Substitutions in a minibinder against Immunity protein 26

The starting design is a helical minibinder of 63 residues that sits against a helix of Immunity protein 26 from Pasteurellaceae, the loop leading into that helix, and a neighbouring stretch of strands. All structures and binding effects described here are inferred by computation, not observed in experiments.

Target sequence: MKKIQFKEGDLFFINDIKVGKKVFSFENKYRLGKLIYISSLFKDMIGFIPSEDTFNTIPENLNEIKFLENVIYTGNSELKNSNWKIIGYQNITNNEITLTKRRVANAIMIKDDEIRICTDDDYKKYKNQGIAGLAAVHYLLTNI

Starting design: MKKEELFKIFEEALDEGDIENAMDYVEDKDDETPEIVVEVLEELEEKYGNNPTKKDVEAIIFN

Co-folded model of the target and the binder:
Amino acid sequence: MKKIQFKEGDLFFINDIKVGKKVFSFENKYRLGKLIYISSLFKDMIGFIPSEDTFNTIPENLNEIKFLENVIYTGNSELKNSNWKIIGYQNITNNEITLTKRRVANAIMIKDDEIRICTDDDYKKYKNQGIAGLAAVHYLLTNI
Amino acid sequence: MKKEELFKIFEEALDEGDIENAMDYVEDKDDETPEIVVEVLEELEEKYGNNPTKKDVEAIIFN
Repeated sequence: MKKIQFKEGDLFFINDIKVGKKVFSFENKYRLGKLIYISSLFKDMIGFIPSEDTFNTIPENLNEIKFLENVIYTGNSELKNSNWKIIGYQNITNNEITLTKRRVANAIMIKDDEIRICTDDDYKKYKNQGIAGLAAVHYLLTNI
Repeated sequence: MKKEELFKIFEEALDEGDIENAMDYVEDKDDETPEIVVEVLEELEEKYGNNPTKKDVEAIIFN
């Protein structure tokens, strides 16, 4: 089976999510995702930001799409299987890179890079990074 | 669903580090369970914010 390649900056259409026999549908309120982080440290993990607007079908003008600042960390399976179809590309801005600033255990990270060891304040300010399962992704995207 | 079973779903999600992952434990449950889990997640966020504890979950589920 040929693996689908994807890269940071890719835009993808976030289709309905199937987990076992259950279907978690977005019911014609579909978001785009912008892939801003492919992890080298966490196996198969990606970070993406969802579009500000929802769409009932793939939009024609991708240049005007605005994205939220909430990064969702999840596995790459829906990109690999093309259920989240790659539909375009946008450059990643410096601001978007800084959105991946988060706590991972005792460190503050941006993407794969540790920028400092957590201070006591950092533990209060930054919750530990989570990795969302697919049904949790659906919940997060429908409760923005 | 029994309240004890619902609490166990959230307890397991919290042990994994993300309370939203409670949604991923509904696969083999009846069709109304996902909506019940969503309602608990929404109430937890409203009352306790982004980092609810097991005691917060217990308070919501068992009153």

The binder's second helix lies at the centre of the interface. Its E20 rests on target Y139 and L140, its M23 touches target F24, A135 and Y139, and its N21 and D24 hydrogen-bond to the target backbone between I131 and A136. On one side, binder D18 meets target G130. On the other, binder E27, K29 and P34 reach the target segment from V19 to K22. Binder V38 and L41, in the third helix, also lean on target Y139. Each variant is made from, and compared with, the best design so far, called the parent.

1. M23V weakens predicted binding. In the parent, this second-helix methionine spans target F24, A135 and Y139, a largely nonpolar surface suited to a long, flexible side chain. The variant cannot be placed reliably on the target, so its contacts are unknown. Valine may be too short to fill that space in this parent, which stays unchanged.

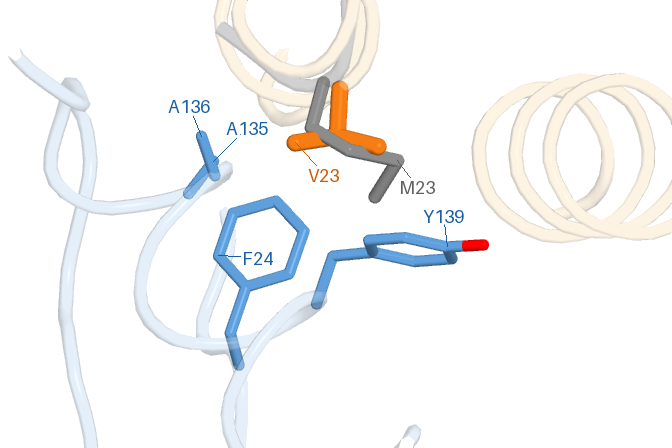
M23V laid onto the parent's pose, with the old side chain in gray, the new one in orange, and target F24, A135, A136 and Y139 in blue. Each close-up shows one of several predicted models, with close polar atoms joined by dashes; a bond that most other predictions lack is treated as absent in the text.

2. With D18Q, computed binding goes down. The aspartate sits in the loop before the second helix, against target G130, and glutamine removes its charge and lengthens the side chain. No dependable bound arrangement emerges, leaving no new contacts to explain the loss. The starting design remains the parent.

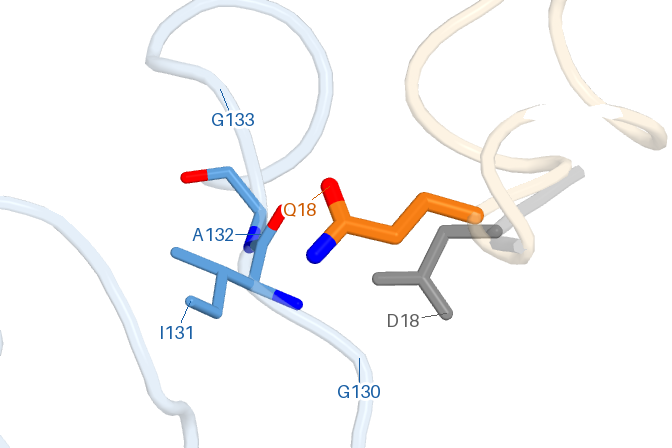
D18Q laid onto the parent's pose, beside target G130, I131, A132 and G133.

3. P34F gives a predicted gain. Proline at this third-helix position touches only target K22, whereas phenylalanine keeps that contact and extends to target F24. The larger ring plausibly helps by covering an aromatic surface that proline cannot reach. Elsewhere, binder E20 picks up target A136, and binder E27 loses target G20. P34F is carried forward.

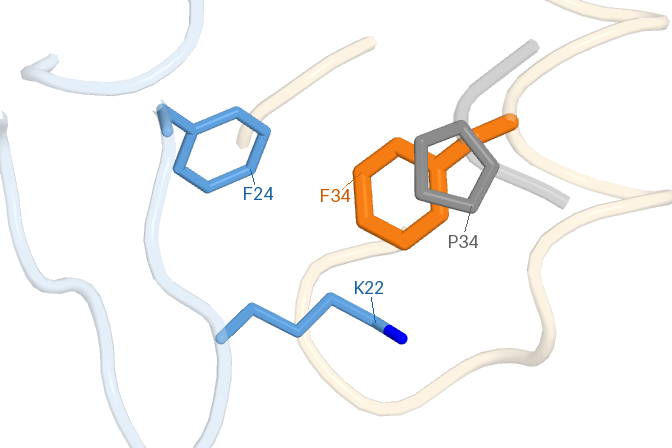
P34F with target K22 and F24.

4. Predicted binding is weaker with E20W. The parent's glutamate, in the second helix, lies across target A136, Y139 and L140. Although these nonpolar neighbours might seem to suit tryptophan, the variant has no convincing position on the target. Its rigid, bulky ring may not fit where a slender glutamate does, and E20 is retained.

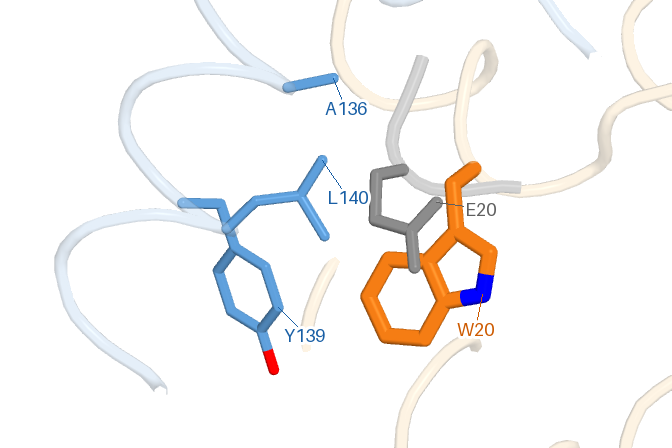
E20W with target A136, Y139 and L140.

5. D18Q, now made in the parent carrying P34F, produces a large predicted gain. In this parent, the loop aspartate forms a salt bridge with target K127, touches target G130 and hydrogen-bonds to the backbone of target I131 and A132. Glutamine trades these interactions for packing against I131 and A132. In the binder's third helix, E42 now touches target Y139 and E45 hydrogen-bonds to it. Giving up polar bonds is not an obvious route to a gain, but it may let the binder settle better as a whole. The contrast with variant 2 shows that the effect depends on the residue at binder position 34. D18Q is carried forward.

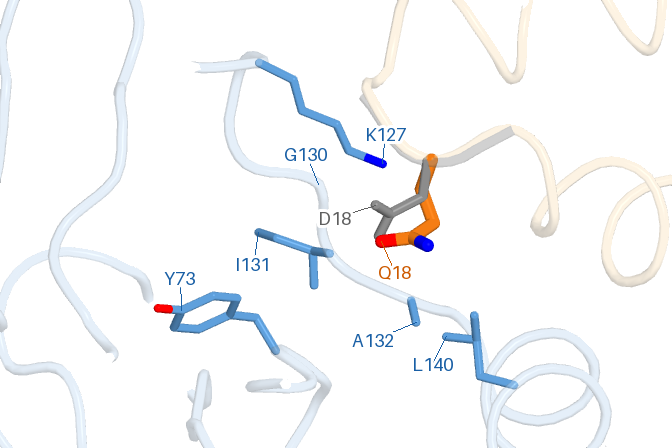
D18Q among target Y73, K127, G130, I131, A132 and L140.

6. When M23V is added to the D18Q/P34F parent, computed binding goes up. Here the methionine touches target A135 and Y139 but no longer target F24. Valine keeps these contacts and adds target A136, while neighbouring binder D24 gains contact with A136 and a hydrogen bond to the backbone of target G133. Binder N21 gives up its own bond to G133, and binder Q18 and E20 lose target A132 and A136, respectively. With binder F34 available to cover target F24, a compact residue may now seat the second helix more snugly, which would also account for the difference from variant 1. M23V joins the parent.

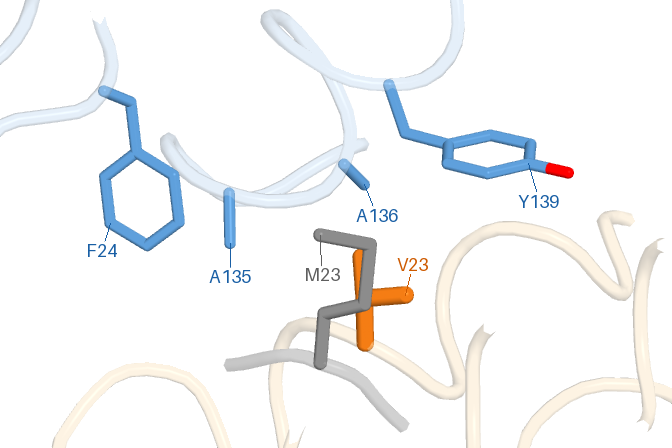
M23V with target F24, A135, A136 and Y139.

7. E42R leaves predicted binding about the same. In the current parent, this third-helix glutamate only grazes target Y139, and arginine does likewise. Tolerance of a charge reversal suggests that charge matters little at this edge of the interface. The substitution is not kept.

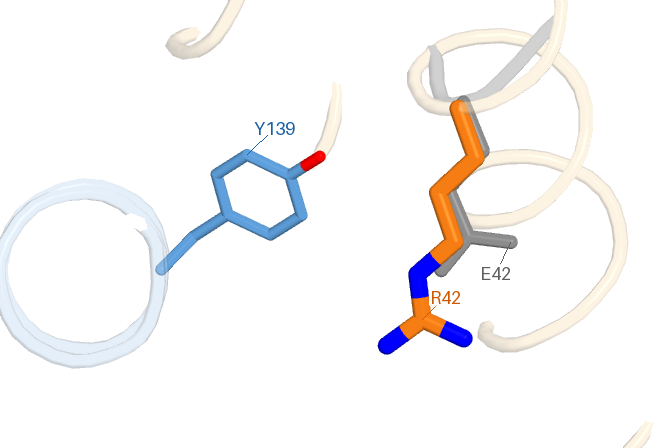
E42R near target Y139.

8. Computed binding is essentially unchanged by E42Y. Tyrosine turns the glancing contact with target Y139 into real packing, but binder Q18 loses contact with target L140. These changes may offset each other, or both may be minor. The parent keeps E42.

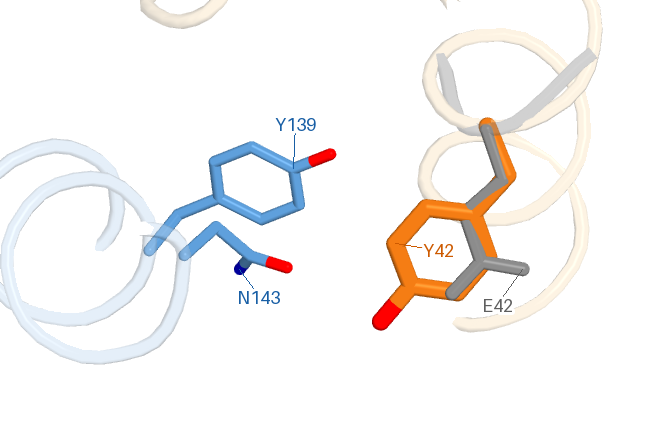
E42Y with target Y139 and N143.

9. D24K causes a large predicted loss. The parent's aspartate reaches from the second helix to hydrogen-bond with the backbone of target G133, A135 and A136, where the target helix begins. The first turn of a helix exposes backbone NH groups and carries a partial positive charge, making it a natural site for a carboxylate. Lysine has the opposite charge and cannot accept those bonds, which probably explains why the variant finds no reliable placement. D24 stays.

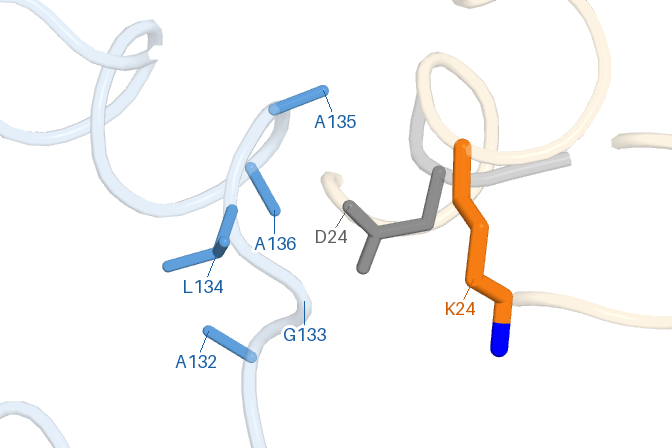
D24K beside the target segment from A132 to A136.

10. E16Q makes no appreciable difference to predicted binding. Glutamate and glutamine at this first-helix position both merely brush the target loop at N128, Q129 and G130. The negative charge therefore appears dispensable when shape and polarity are preserved. The parent is unchanged.

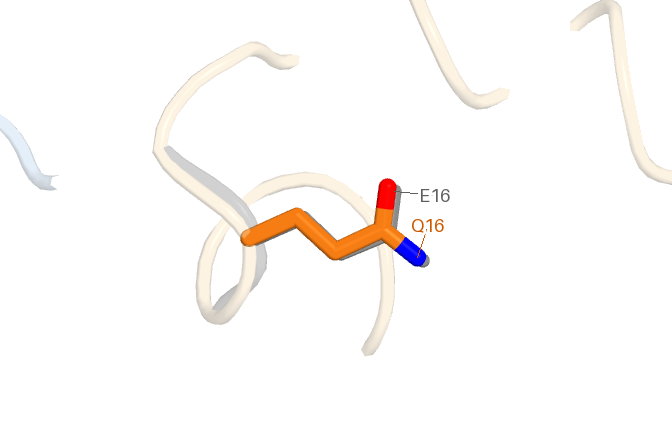
E16Q, with no target residue near enough to be drawn.

11. Computed binding goes down with E16M. Methionine stays just as marginal to target N128, Q129 and G130, but the backbone of binder N50 loses its hydrogen bond to target K127. The local contacts do not explain the result, so the cost of a nonpolar side chain here may be indirect. The substitution is dropped.

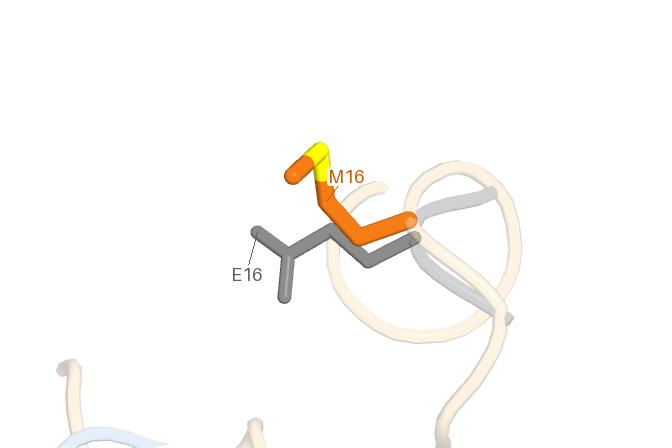
E16M, shown without target residues because none lies close by.

12. G17Q results in a predicted loss. The loop glycine scarcely meets target K127, N128 and G130, whereas glutamine rests on N128 and hydrogen-bonds to target R103. However, binder N51 loses its hydrogen bond to target K127, and binder Q18 leaves target L140. Glycine permits backbone turns that other residues adopt poorly, so the new contacts may come at the price of a distorted loop. G17 is retained.

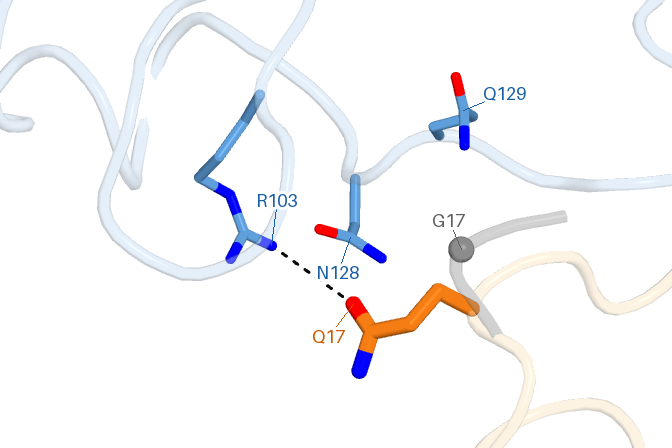
G17Q with target R103, N128 and Q129.

13. Predicted binding is much weaker with K29I. In the loop after the second helix, the parent's lysine uses its backbone to hydrogen-bond to target K22. Isoleucine replaces that bond with packing against target V19, K22 and F24. Binder E27 also loses its bond to the backbone of target A135, and binder V23 loses target Y139, while binder Q18 and E20 gain contacts with target K127, the latter a salt bridge. The pattern suggests that accommodating the branched, nonpolar side chain shifts the binder out of register with the target helix. The parent keeps K29.

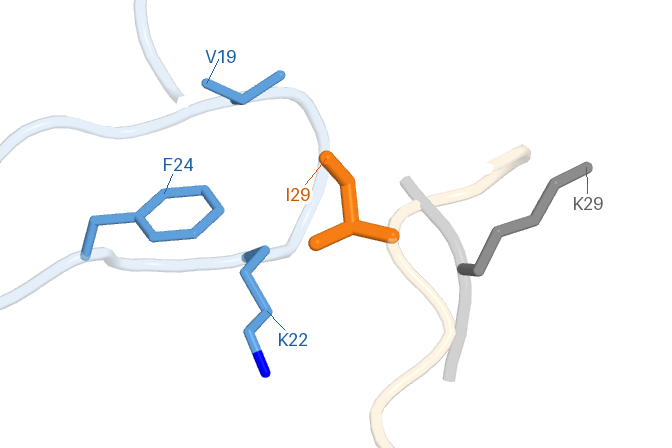
K29I with target V19, K22 and F24.

14. With N50E, computed binding holds steady. This loop residue hydrogen-bonds to target K127 through its backbone, and glutamate preserves the bond without adding a salt bridge. A main-chain contact is consistent with the tolerance for a different side chain. N50E is not carried forward.

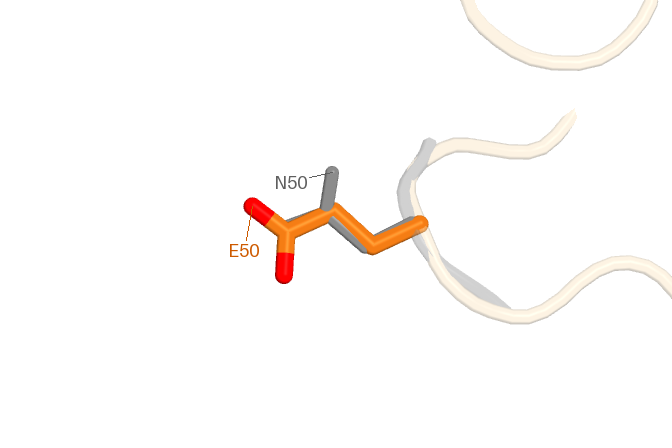
N50E, with no target residue close enough to appear.

15. D24Y sends computed binding sharply down. Tyrosine still touches target G133, but it makes none of the aspartate's bonds to the backbone of target G133, A135 and A136. Binder N50 and N51 also lose their bonds to target K127, and binder Q18 loses target L140. Together with D24K, this suggests that the start of the target helix needs a small, negatively charged acceptor, for which aromatic bulk is no replacement. The parent stands.

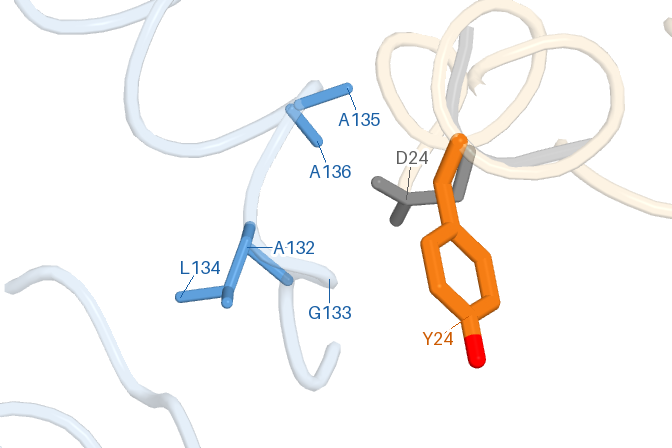
D24Y beside target A132, G133, L134, A135 and A136.

16. A large predicted loss follows E27S. The loop glutamate lies against target V19 and hydrogen-bonds to the backbone of target A135. Serine does neither, instead touching target F24 and bonding through its backbone to target K22. Binder N21 and D24 gain bonds to the target backbone, but binder V23 loses target Y139 and binder D24 loses its packing against target A136. Glutamate probably has the reach and charge to join D24 at the start of the target helix, both of which serine lacks. E27 stays.

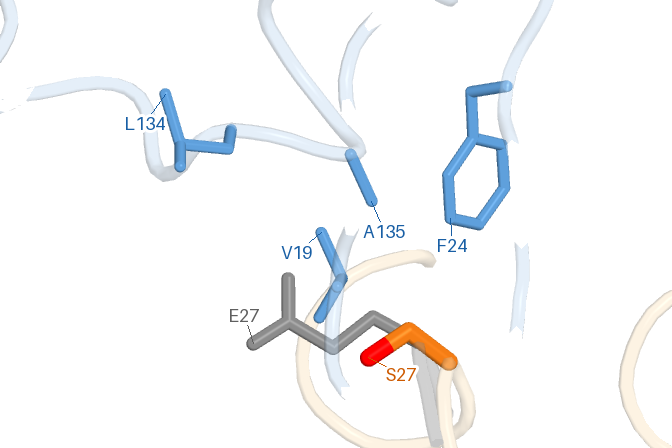
E27S with target V19, F24, L134 and A135.

17. K29W makes predicted binding far weaker. The parent's backbone bond to target K22 cannot be assessed in the variant, whose placement is too uncertain. As with isoleucine, a bulky nonpolar side chain may disturb how this loop meets the target, even though the original bond involves the binder's main chain. The substitution is discarded.

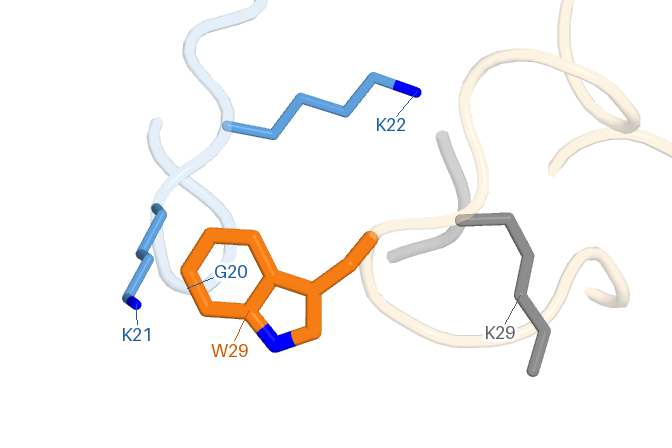
K29W laid onto the parent's pose, near target G20, K21 and K22.

18. E16H lowers computed binding. Histidine has no consistent contact with the target, where glutamate at least brushes the loop from N128 to G130. Binder E20 gains a salt bridge to target K127, but binder N51 loses its bond to that lysine, and binder Q18 and V23 lose target L140 and Y139, respectively. The effect again seems indirect: among the replacements at position 16, only glutamine, the closest to glutamate in shape, is tolerated. The parent is retained.

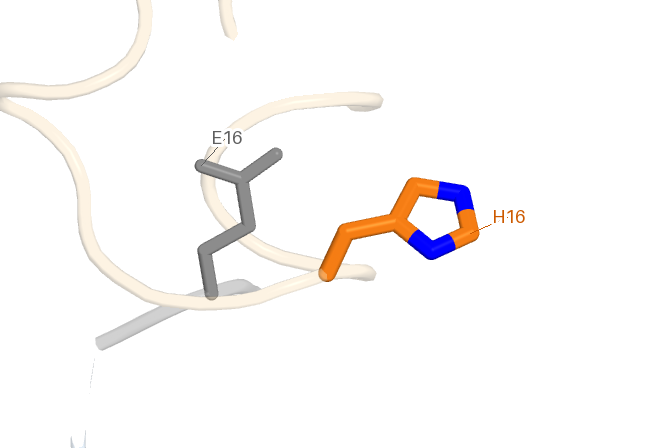
E16H, with no target residue within drawing distance.

The best design overall is D18Q/M23V/P34F, from variant 6. Its predicted binding is much stronger than that of the starting design, and its interface is modelled with confidence.

Final design: MKKEELFKIFEEALDEGQIENAVDYVEDKDDETFEIVVEVLEELEEKYGNNPTKKDVEAIIFN

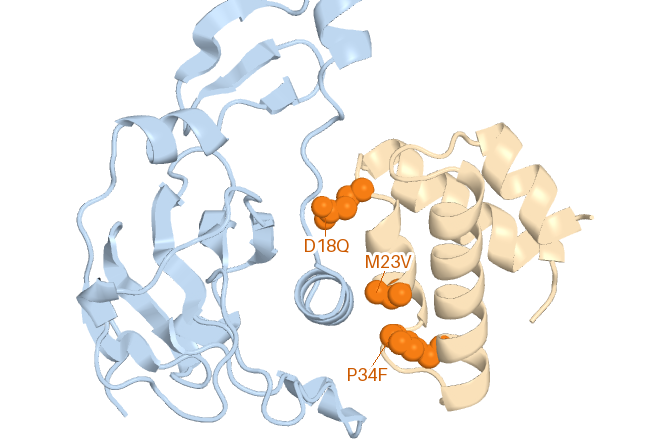
The final complex, with the target in pale blue, the binder in pale orange, and the side chains changed by D18Q/M23V/P34F as orange spheres.

The predictions favor a binder that presents acidic side chains to the exposed backbone at the start of the target helix, from G133 to A136. Binder D24 and E27 fill this role, and every replacement tried at either position brings a large predicted loss. Nearby, the predictions favor an aromatic residue at binder position 34 against target F24. With that phenylalanine present, they prefer neutral glutamine at binder position 18 and then compact valine at 23, against target A135, A136 and Y139, although each is unfavorable alone in the starting design. Binder E20 and L41 also cover target Y139, while binder N21 bonds to the backbone of target I131. At the flanks, binder K29 and D31 hold target K22 by a backbone hydrogen bond and a salt bridge, and binder N50 and N51 hydrogen-bond to target K127.

On the binder, the predictions disfavor tryptophan at position 20, bulky nonpolar residues at 29, methionine or histidine at 16, and glutamine in place of the loop glycine at 17. Positions 42 and 50 accept the substitutions tried, without benefit. Added contacts at the edges bring no predicted gain when they cost the hydrogen bonds that appear to hold the binder on the target helix.